# Fitting a nanobody to a RelE/ParE family toxin

How do you grip a surface that is greasy in one place and charged right beside it? That was the problem posed by this bacterial type II toxin of the RelE/ParE family. The site combined a helix, whose leucines and isoleucine sat among arginines, asparagines and a glutamate, with a strand offering backbone hydrogen bonds.

The target sequence was: MERLPKVVHNRISNRILSLENNPRPKGAKKLSARDEYRLRVGNYRILYTVSDSESAVTIIAVGHRREVYR

The starting nanobody was: QVQLQESGGGLVQAGGSLRLSCAASEHTRIAGPMGWFRQAPGKEREFVAAITLNSRWRYYADSVKGRFTISRDNAKRTQYLQMSSLKPEDTAVYYCAAERRTYTTDPDNVELYWGQGTQVTVSS

Predicted structure:
Amino acid sequence: MERLPKVVHNRISNRILSLENNPRPKGAKKLSARDEYRLRVGNYRILYTVSDSESAVTIIAVGHRREVYR
Amino acid sequence: QVQLQESGGGLVQAGGSLRLSCAASEHTRIAGPMGWFRQAPGKEREFVAAITLNSRWRYYADSVKGRFTISRDNAKRTQYLQMSSLKPEDTAVYYCAAERRTYTTDPDNVELYWGQGTQVTVSS
């Protein structure tokens, strides 16, 4: 596999890093079933949780929308 | 011209620890988050960890939470990934990434610097 990242991998990487100090941007949807958040990047989704007490975010899944529920 | 340089990779037994470093050159402008991604043979690159410019927030993949700790020292232009309780599944090339200054505010159009990668191999 080429070491140069594919366009999709670059966009996902950018989106994760762009959360910065705001893990709950307007584009994030809170998922009632899992107390998780979802961001969309084209046909891909980033699922994550936020711990305010730890000031930490856990990325649960990153992938195509058919492979990342909700 | 090397913009980000990883170091600290190597071979370690399962259960062991390694500390990765990623230093930015003096000519590399880092104005935002820094982080780590990894890629194992035959797999897609995956996110590992990231830390914001002021270290207020830290981001971890679920698979490494509780075992890996990210930190940064802005005076040294360096970020660190302390890896503990290593598993064979952590075997991969680890890439340092950092947000570079751009003239756009579009979160999908932010440019990144990428390092060349450092190999981490965890034997059973």
């Amino acid at each position: 596999m080429e070491r140069l990242p594919k366009v999709v991998h670059n966009r996902i990487s950018n989106r994760i890093l762009s959360l910065e100090n705001n893990p709950r941007p307007k584009g994030a949807k809170k998922l009632s079933a899992r107390d998780e958040y979802r961001l969309r990047v084209g046909n891909y989704r980033i699922l994550y949780t936020v711990s305010d007490s730890e000031s930490a975010v856990t990325i649960i899944a990153v992938g195509h929308r058919r492979e990342v529920y909700r | 011209q090397v913009q980000l340089q990883e170091s600290g990779g190597g071979l370690v037994q399962a259960g062991g620890s390694l500390r990765l470093s990623c230093a930015a050159s003096e000519h590399t402008r880092i104005a935002g988050p820094m982080g780590w991604f990894r890629q194992a043979p035959g797999k897609e690159r995956e996110f590992v960890a990231a830390i914001t410019l002021n270290s207020r927030w830290r981001y971890y993949a679920d698979s490494v939470k509780g075992r890996f700790t990210i930190s940064r020292d802005n005076a040294k232009r360096t970020q660190y990934l302390q890896m503990s309780s290593l598993k064979p599944e952590d075997t991969a090339v680890y890439y340092c990434a950092a947000e570079r200054r751009t003239y756009t505010t579009d979160p999908d159009n932010v440019e990144l610097y990428w390092g060349q990668g450092t190999q981490v191999t965890v034997s059973s």

Numbering runs sequentially along each chain, without an antibody scheme. All structures and binding effects here came from computer prediction, and none from the bench.

At the start, the binder's CDR2 and neighboring framework ran along target residues S55 to I60, while CDR3 met the helix around R11 to L17. Each candidate was built on, and compared with, the best so far, which I'll call the working design.

## R58T

With R58T, in CDR2, the binder was predicted to bind less tightly. Arginine and threonine made the same backbone hydrogen bonds to target S55 and V57. Elsewhere, binder E44 gained a bond to the backbone of target L4, but binder T52 lost hold of target N21, which may have been the cost.

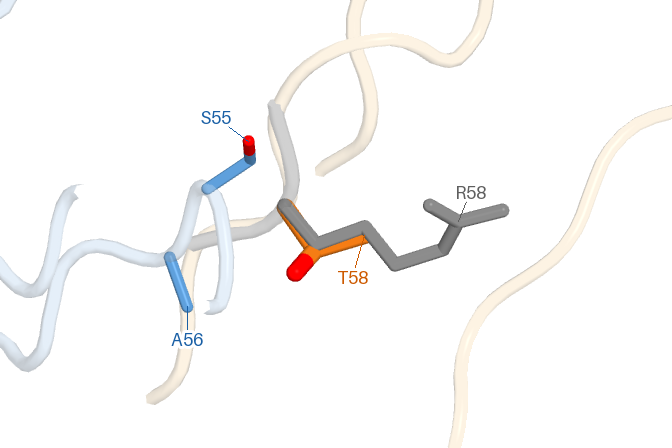
R58T near target S55 and A56, with the old side chain gray, the new one orange and target residues blue. Throughout, dashed lines are the polar contacts of just the one model drawn; the discussion ignores those that don't recur across predictions.

## N54L

Think of N54L, also in CDR2, as a predicted downgrade. The asparagine had hydrogen-bonded to target N21. Leucine has no polar group to do that, and it found no lasting partner, while binder T52 also stopped resting against N21.

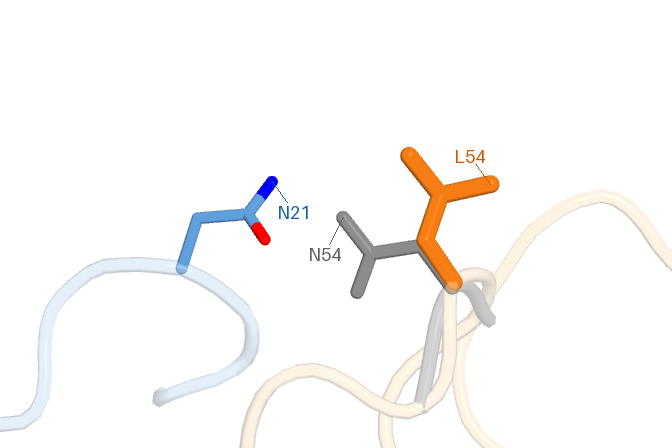
N54L beside target N21.

## Y59L

The note on Y59L read: expected to bind worse. This CDR2 tyrosine had lain against target L19 and V57 and hydrogen-bonded to the backbone of E20. Leucine kept V57 and reached I16 but gave up that bond, and binder T52 and W57 both lost target N21. Those losses plausibly outweighed the new hydrophobic contact, and the starting sequence remained the working design.

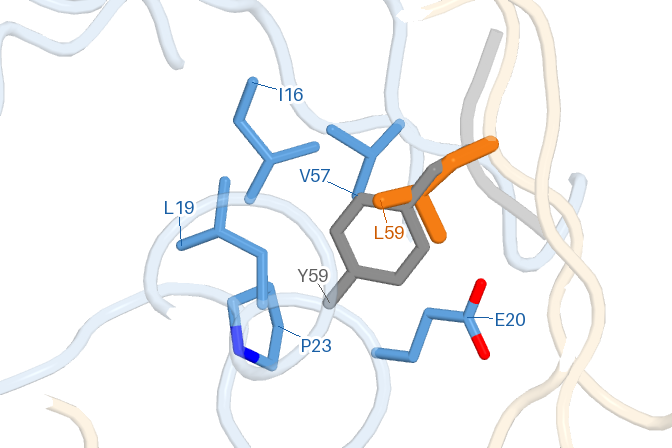
Y59L among target I16, L19, E20, P23 and V57.

## Y59R, P107L and L112F

With Y59R in CDR2, plus P107L and L112F in CDR3, the binder was predicted to bind far less tightly. No reliable placement emerged, so there were no new contacts to read. The old residues had covered target L19 and V57, R15, and N14 and L17, respectively. A charge on the hydrophobic patch at binder position 59 was one suspect, though any of the changes could have contributed.

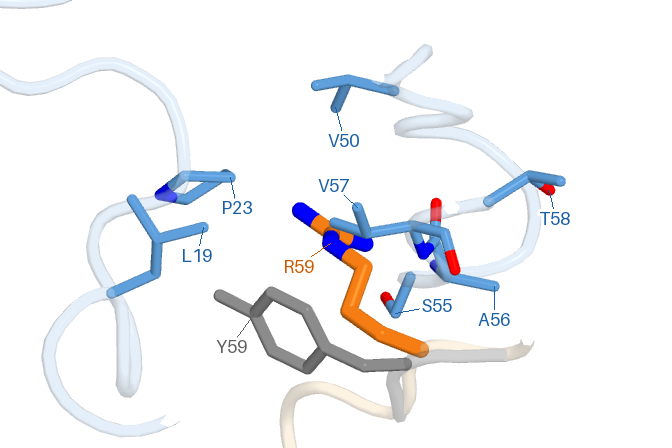
Y59R, laid onto the earlier design's pose, near target L19, P23, V50 and S55 to T58.

## E99R and V110Y

Think of E99R and V110Y, both in CDR3, as a predicted upgrade. Binder E99 had sat near target E20, negative against negative. Arginine turned that into a salt bridge, lay along target L17 and S18, and hydrogen-bonded to N14. Tyrosine kept valine's backbone bond to target N14 but not its packing, and binder P107 and L112 slipped off target R15 and L17.

The charge reversal was an attractive explanation, although the changes were not tested separately. Both entered the working design.

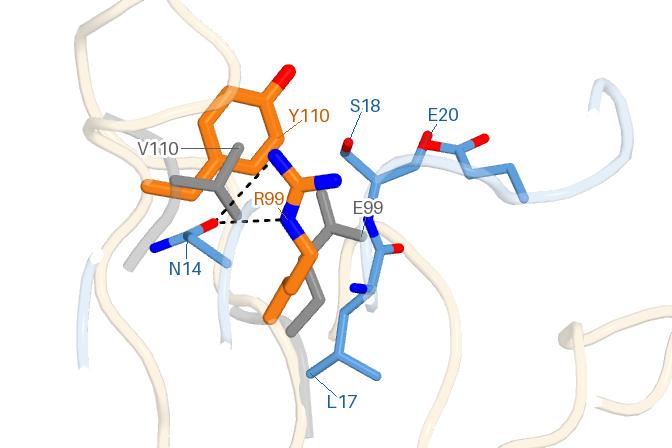
E99R and V110Y with target N14, L17, S18 and E20.

## P33Y, D108Y and Y110W

The verdict on P33Y in CDR1, with D108Y and Y110W in CDR3, was much weaker predicted binding. Tyrosine at 33 kept proline's contact with target L17 but lost E20. Binder D108 had formed salt bridges with target R11 and R15; tyrosine merely leaned on them and on V41. Tryptophan lost the backbone bond to target N14, and binder R99 let go of N14, L17 and S18. Perhaps so many new rings disturbed the fit against the helix.

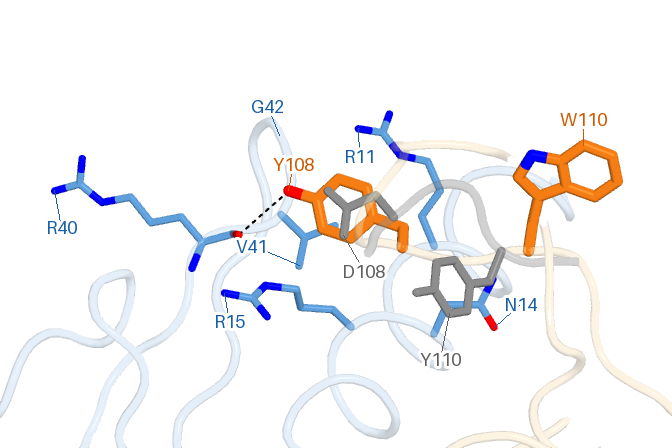
D108Y and Y110W near target R11, N14, R15 and R40 to G42.

## R99N and Y110F

With R99N and Y110F, modelled binding was weaker. Phenylalanine preserved the backbone bond to target N14. The short, neutral asparagine, however, only grazed target L17, abandoning arginine's links to N14, S18 and E20. That seemed the likelier cause, and new contacts from binder W57 to target D52 and binder L112 to target L17 did not compensate.

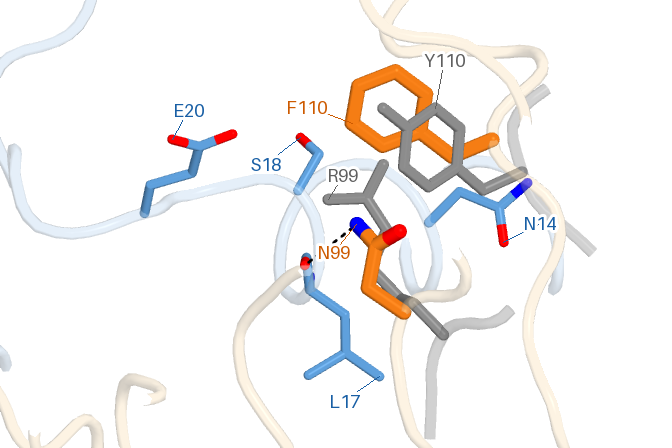
R99N and Y110F with target N14, L17, S18 and E20.

## R56K and Y110V

R56K in CDR2 and Y110V together counted as a predicted downgrade. Lysine, like arginine, only brushed target N21 and S55, and valine kept the backbone bond to N14. Binder L112 regained target L17, but binder R99 lost its hydrogen bond to N14, hinting that position 110 might influence how its neighbors sat.

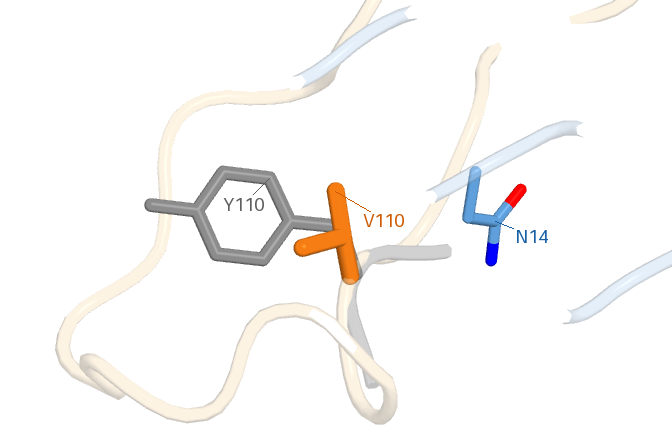
Y110V beside target N14.

## W57K, Y59S and R99L

The entry for W57K, Y59S and R99L read: expected to bind far worse. The candidate could not be placed with any certainty. Binder W57, in CDR2, had spread across target N21, P23, V50 and S55 to V57; binder Y59 had covered L19 and V57; and binder R99 had held the helix. Losing both rings and the arginine probably removed too much support, though the blame could not be divided.

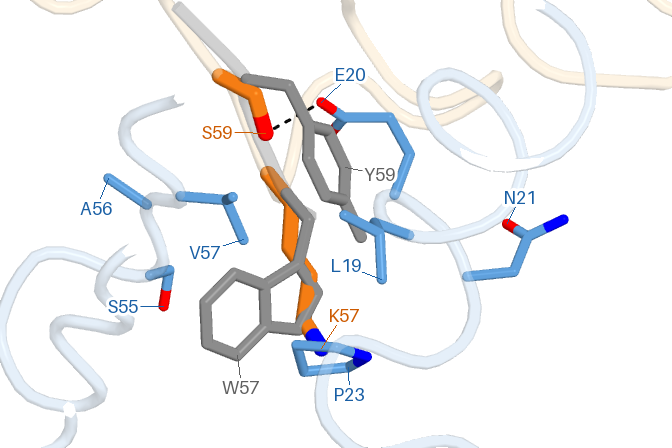
W57K and Y59S near target L19 to N21, P23 and S55 to V57.

## M34S

With M34S, in CDR1, the binder was predicted to bind about as tightly as before. Methionine had made no consistent contact, whereas serine settled against target L17, and binder W57 reached target D52. In exchange, binder P33 left target L17 and E20, and binder T52 lost its bond to N21. It looked like an even trade, and the working design stayed as it was.

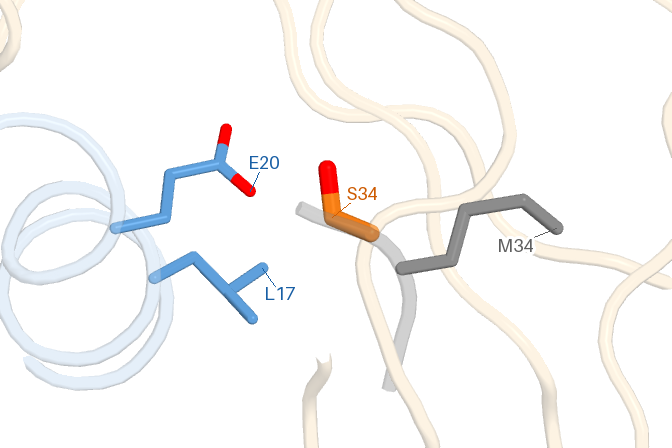
M34S with target L17 and E20.

## M34S, R58T and Y59L

Think of M34S, R58T and Y59L together as a predicted upgrade. Serine again met target L17, with the same losses at binder P33 and T52, and threonine kept the strand's backbone bonds. Leucine gave up tyrosine's hydrogen bonds to the target backbone but nestled against I16, L19, E20 and V57. Binder W57 added target E20 and D52, and binder L112 added N10.

Notice that none of these changes had helped alone. They may have cooperated to give a snugger fit, although R58T and Y59L had been tried singly before CDR3 changed. All three joined the working design.

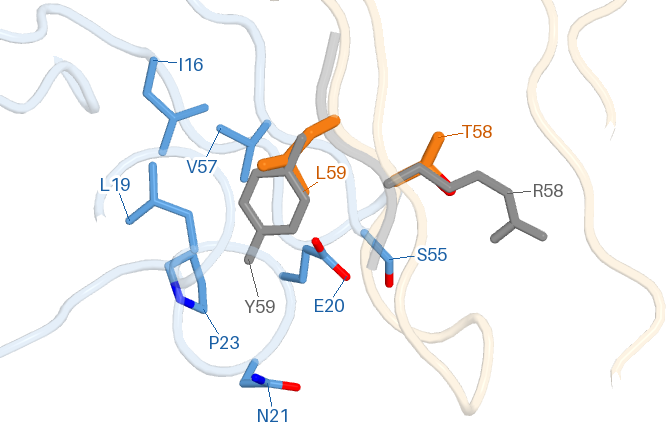
Y59L and R58T among target I16, L19 to N21, P23, S55 and V57.

## T52V and Y110E

The note on T52V, in CDR2, and Y110E read: no real difference in predicted binding. Valine rested against target E20 as threonine had. Glutamate bonded through its backbone to target N10 as well as N14. Binder S55 and R56 gained bonds to the target's backbone, and binder L112 traded packing at target N10 for a backbone bond. Extra hydrogen bonds need not pay, since polar groups must shed water to form them. Neither change was kept.

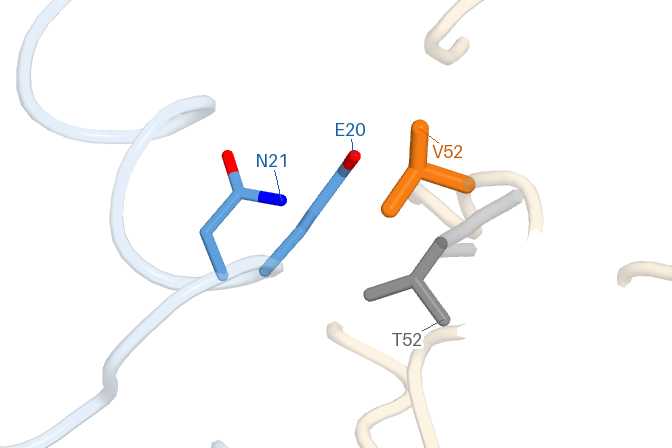
T52V beside target E20 and N21.

## T52S

With T52S, the binder was predicted to bind more tightly, and this became the working design. Serine lay against target E20 just as threonine had, and nothing else shifted, so the contacts did not explain the gain. Dropping a methyl group may have eased a close fit.

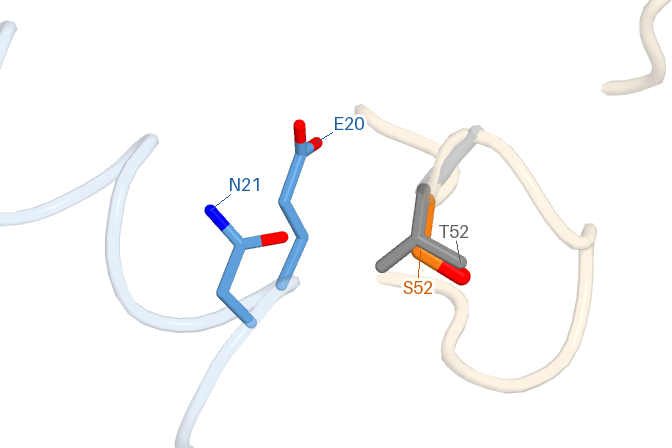
T52S beside target E20 and N21.

## I51V, D108S and L112R

I51V in CDR2, with D108S and L112R, amounted to a large predicted downgrade. Position 51 stayed at the fringe of target E20. Serine touched target R11 and bonded through its backbone to N14, but forfeited the salt bridge to R15. Arginine at 112 left target N10 for L17 and a hydrogen bond to N14, while binder R99 lost both N14 and L17, and binder S34 lost L17.

The arginines may have competed for the same spot. Gains elsewhere, including a salt bridge from binder K65 to target E54, did not rescue the candidate.

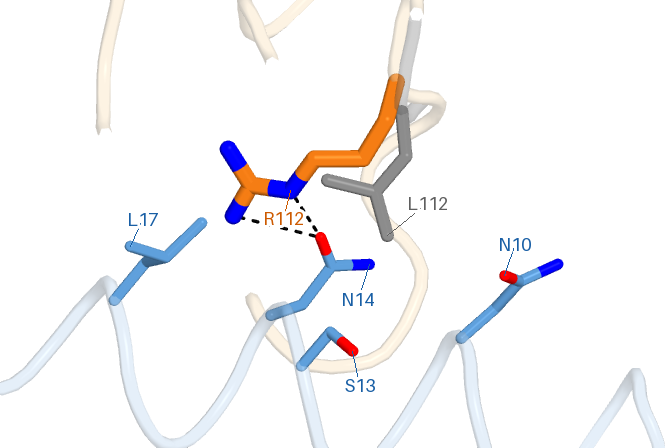
L112R with target N10, S13, N14 and L17.

## R56K

On its own, R56K was expected to leave binding essentially unchanged, and it was not adopted. Either positive side chain just skimmed target S55. This suggested that Y110V had caused the earlier pair's decline, though the working design had since changed.

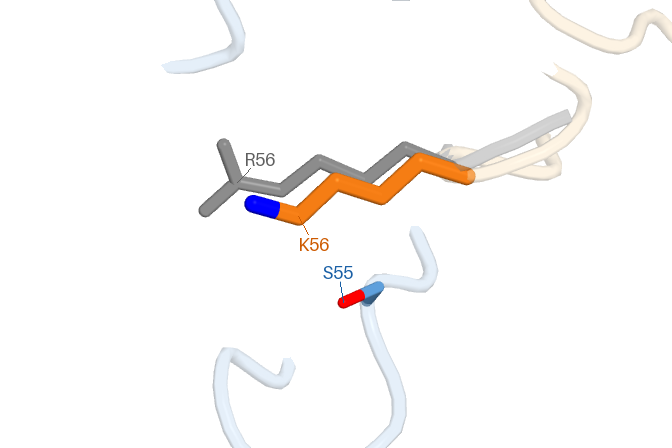
R56K beside target S55.

## A50W, W57N and L112T

With A50W and W57N in CDR2, plus L112T, the binder was predicted to bind far less tightly, and no dependable complex emerged. Alanine had sat just at the edge of target L17 and E20, where tryptophan may not have fitted. Asparagine could hardly replace the broad ring of binder W57 over target P23, V50 and V57, and threonine shortened the side chain facing N10 and N14. No single cause could be isolated.

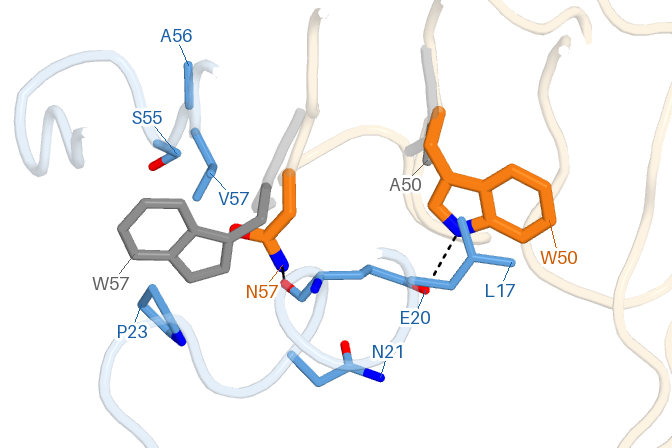
W57N and A50W near target L17, E20, N21, P23 and S55 to V57.

## T58R and L112K

Think of T58R and L112K as a predicted downgrade. The restored arginine kept the backbone bonds to target S55 and V57. Lysine replaced leucine's packing with hydrogen bonds to target N10, S13 and N14, but binder R99 lost N14 and S18, and binder S34 lost L17. Once again, a positive charge at 112 coincided with a loosened R99, though T58R may have shared the blame.

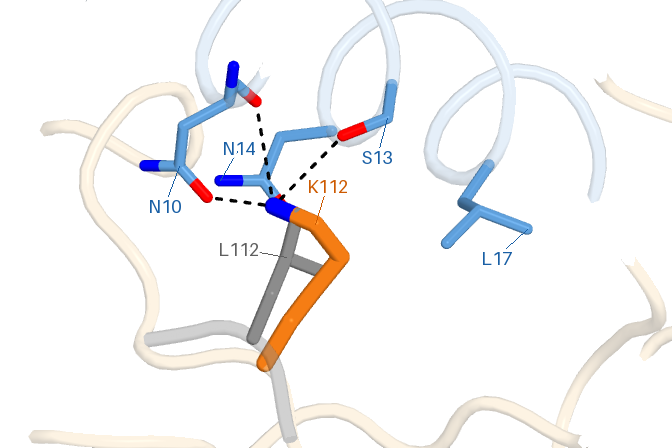
L112K with target N10, S13, N14 and L17.

## The final design

The best design overall carried M34S, T52S, R58T, Y59L, E99R and V110Y. It was predicted to bind far better than the start, with a confidently modelled interface.

Its sequence was: QVQLQESGGGLVQAGGSLRLSCAASEHTRIAGPSGWFRQAPGKEREFVAAISLNSRWTLYADSVKGRFTISRDNAKRTQYLQMSSLKPEDTAVYYCAARRRTYTTDPDNYELYWGQGTQVTVSS

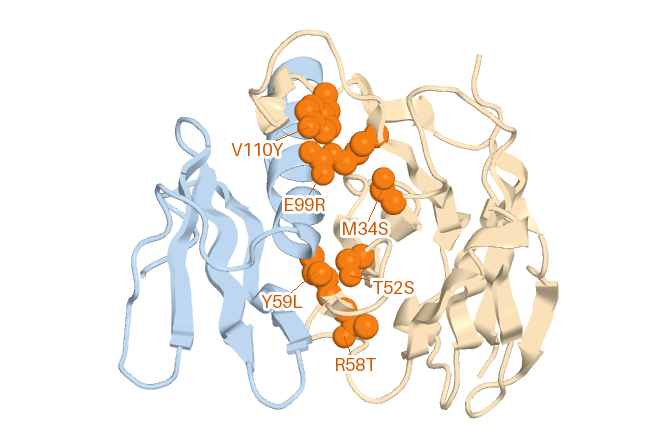
The final complex, with the target pale blue, the binder pale orange and side chains that differ from the start as orange spheres.

## What this target wants from a binder

Along the strand, the predictions favored backbone pairing from binder positions 58, 60 and 62 to target S55, V57 and I59. Hydrophobic side chains flanked it: binder W57 spread over target P23, V50 and V57, and binder F47 covered I16 and I59. Leucine at binder 59 was favored only in company with S34 and T58, and a small serine suited binder 52, beside target E20.

On the helix, they favored a long, positive side chain at binder 99, reaching target N14, L17 and S18, although its salt bridge to E20 did not feature in the final model. They also favored an acid at binder 108 facing target R15, a backbone bond from binder 110 to target N14, and leucine at binder 112. Tyrosine was retained at 110, though glutamate was tolerated alongside T52V.

Predicted binding fell when binder N54 became leucine, and in every candidate that replaced W57, R99, D108 or L112. Those latter changes all came in groups, so treat them as cautions. Above all, the predictions argued against an acid at binder 99, against another positive charge at 112, and against gaining hydrogen bonds at the expense of an existing grip on the helix.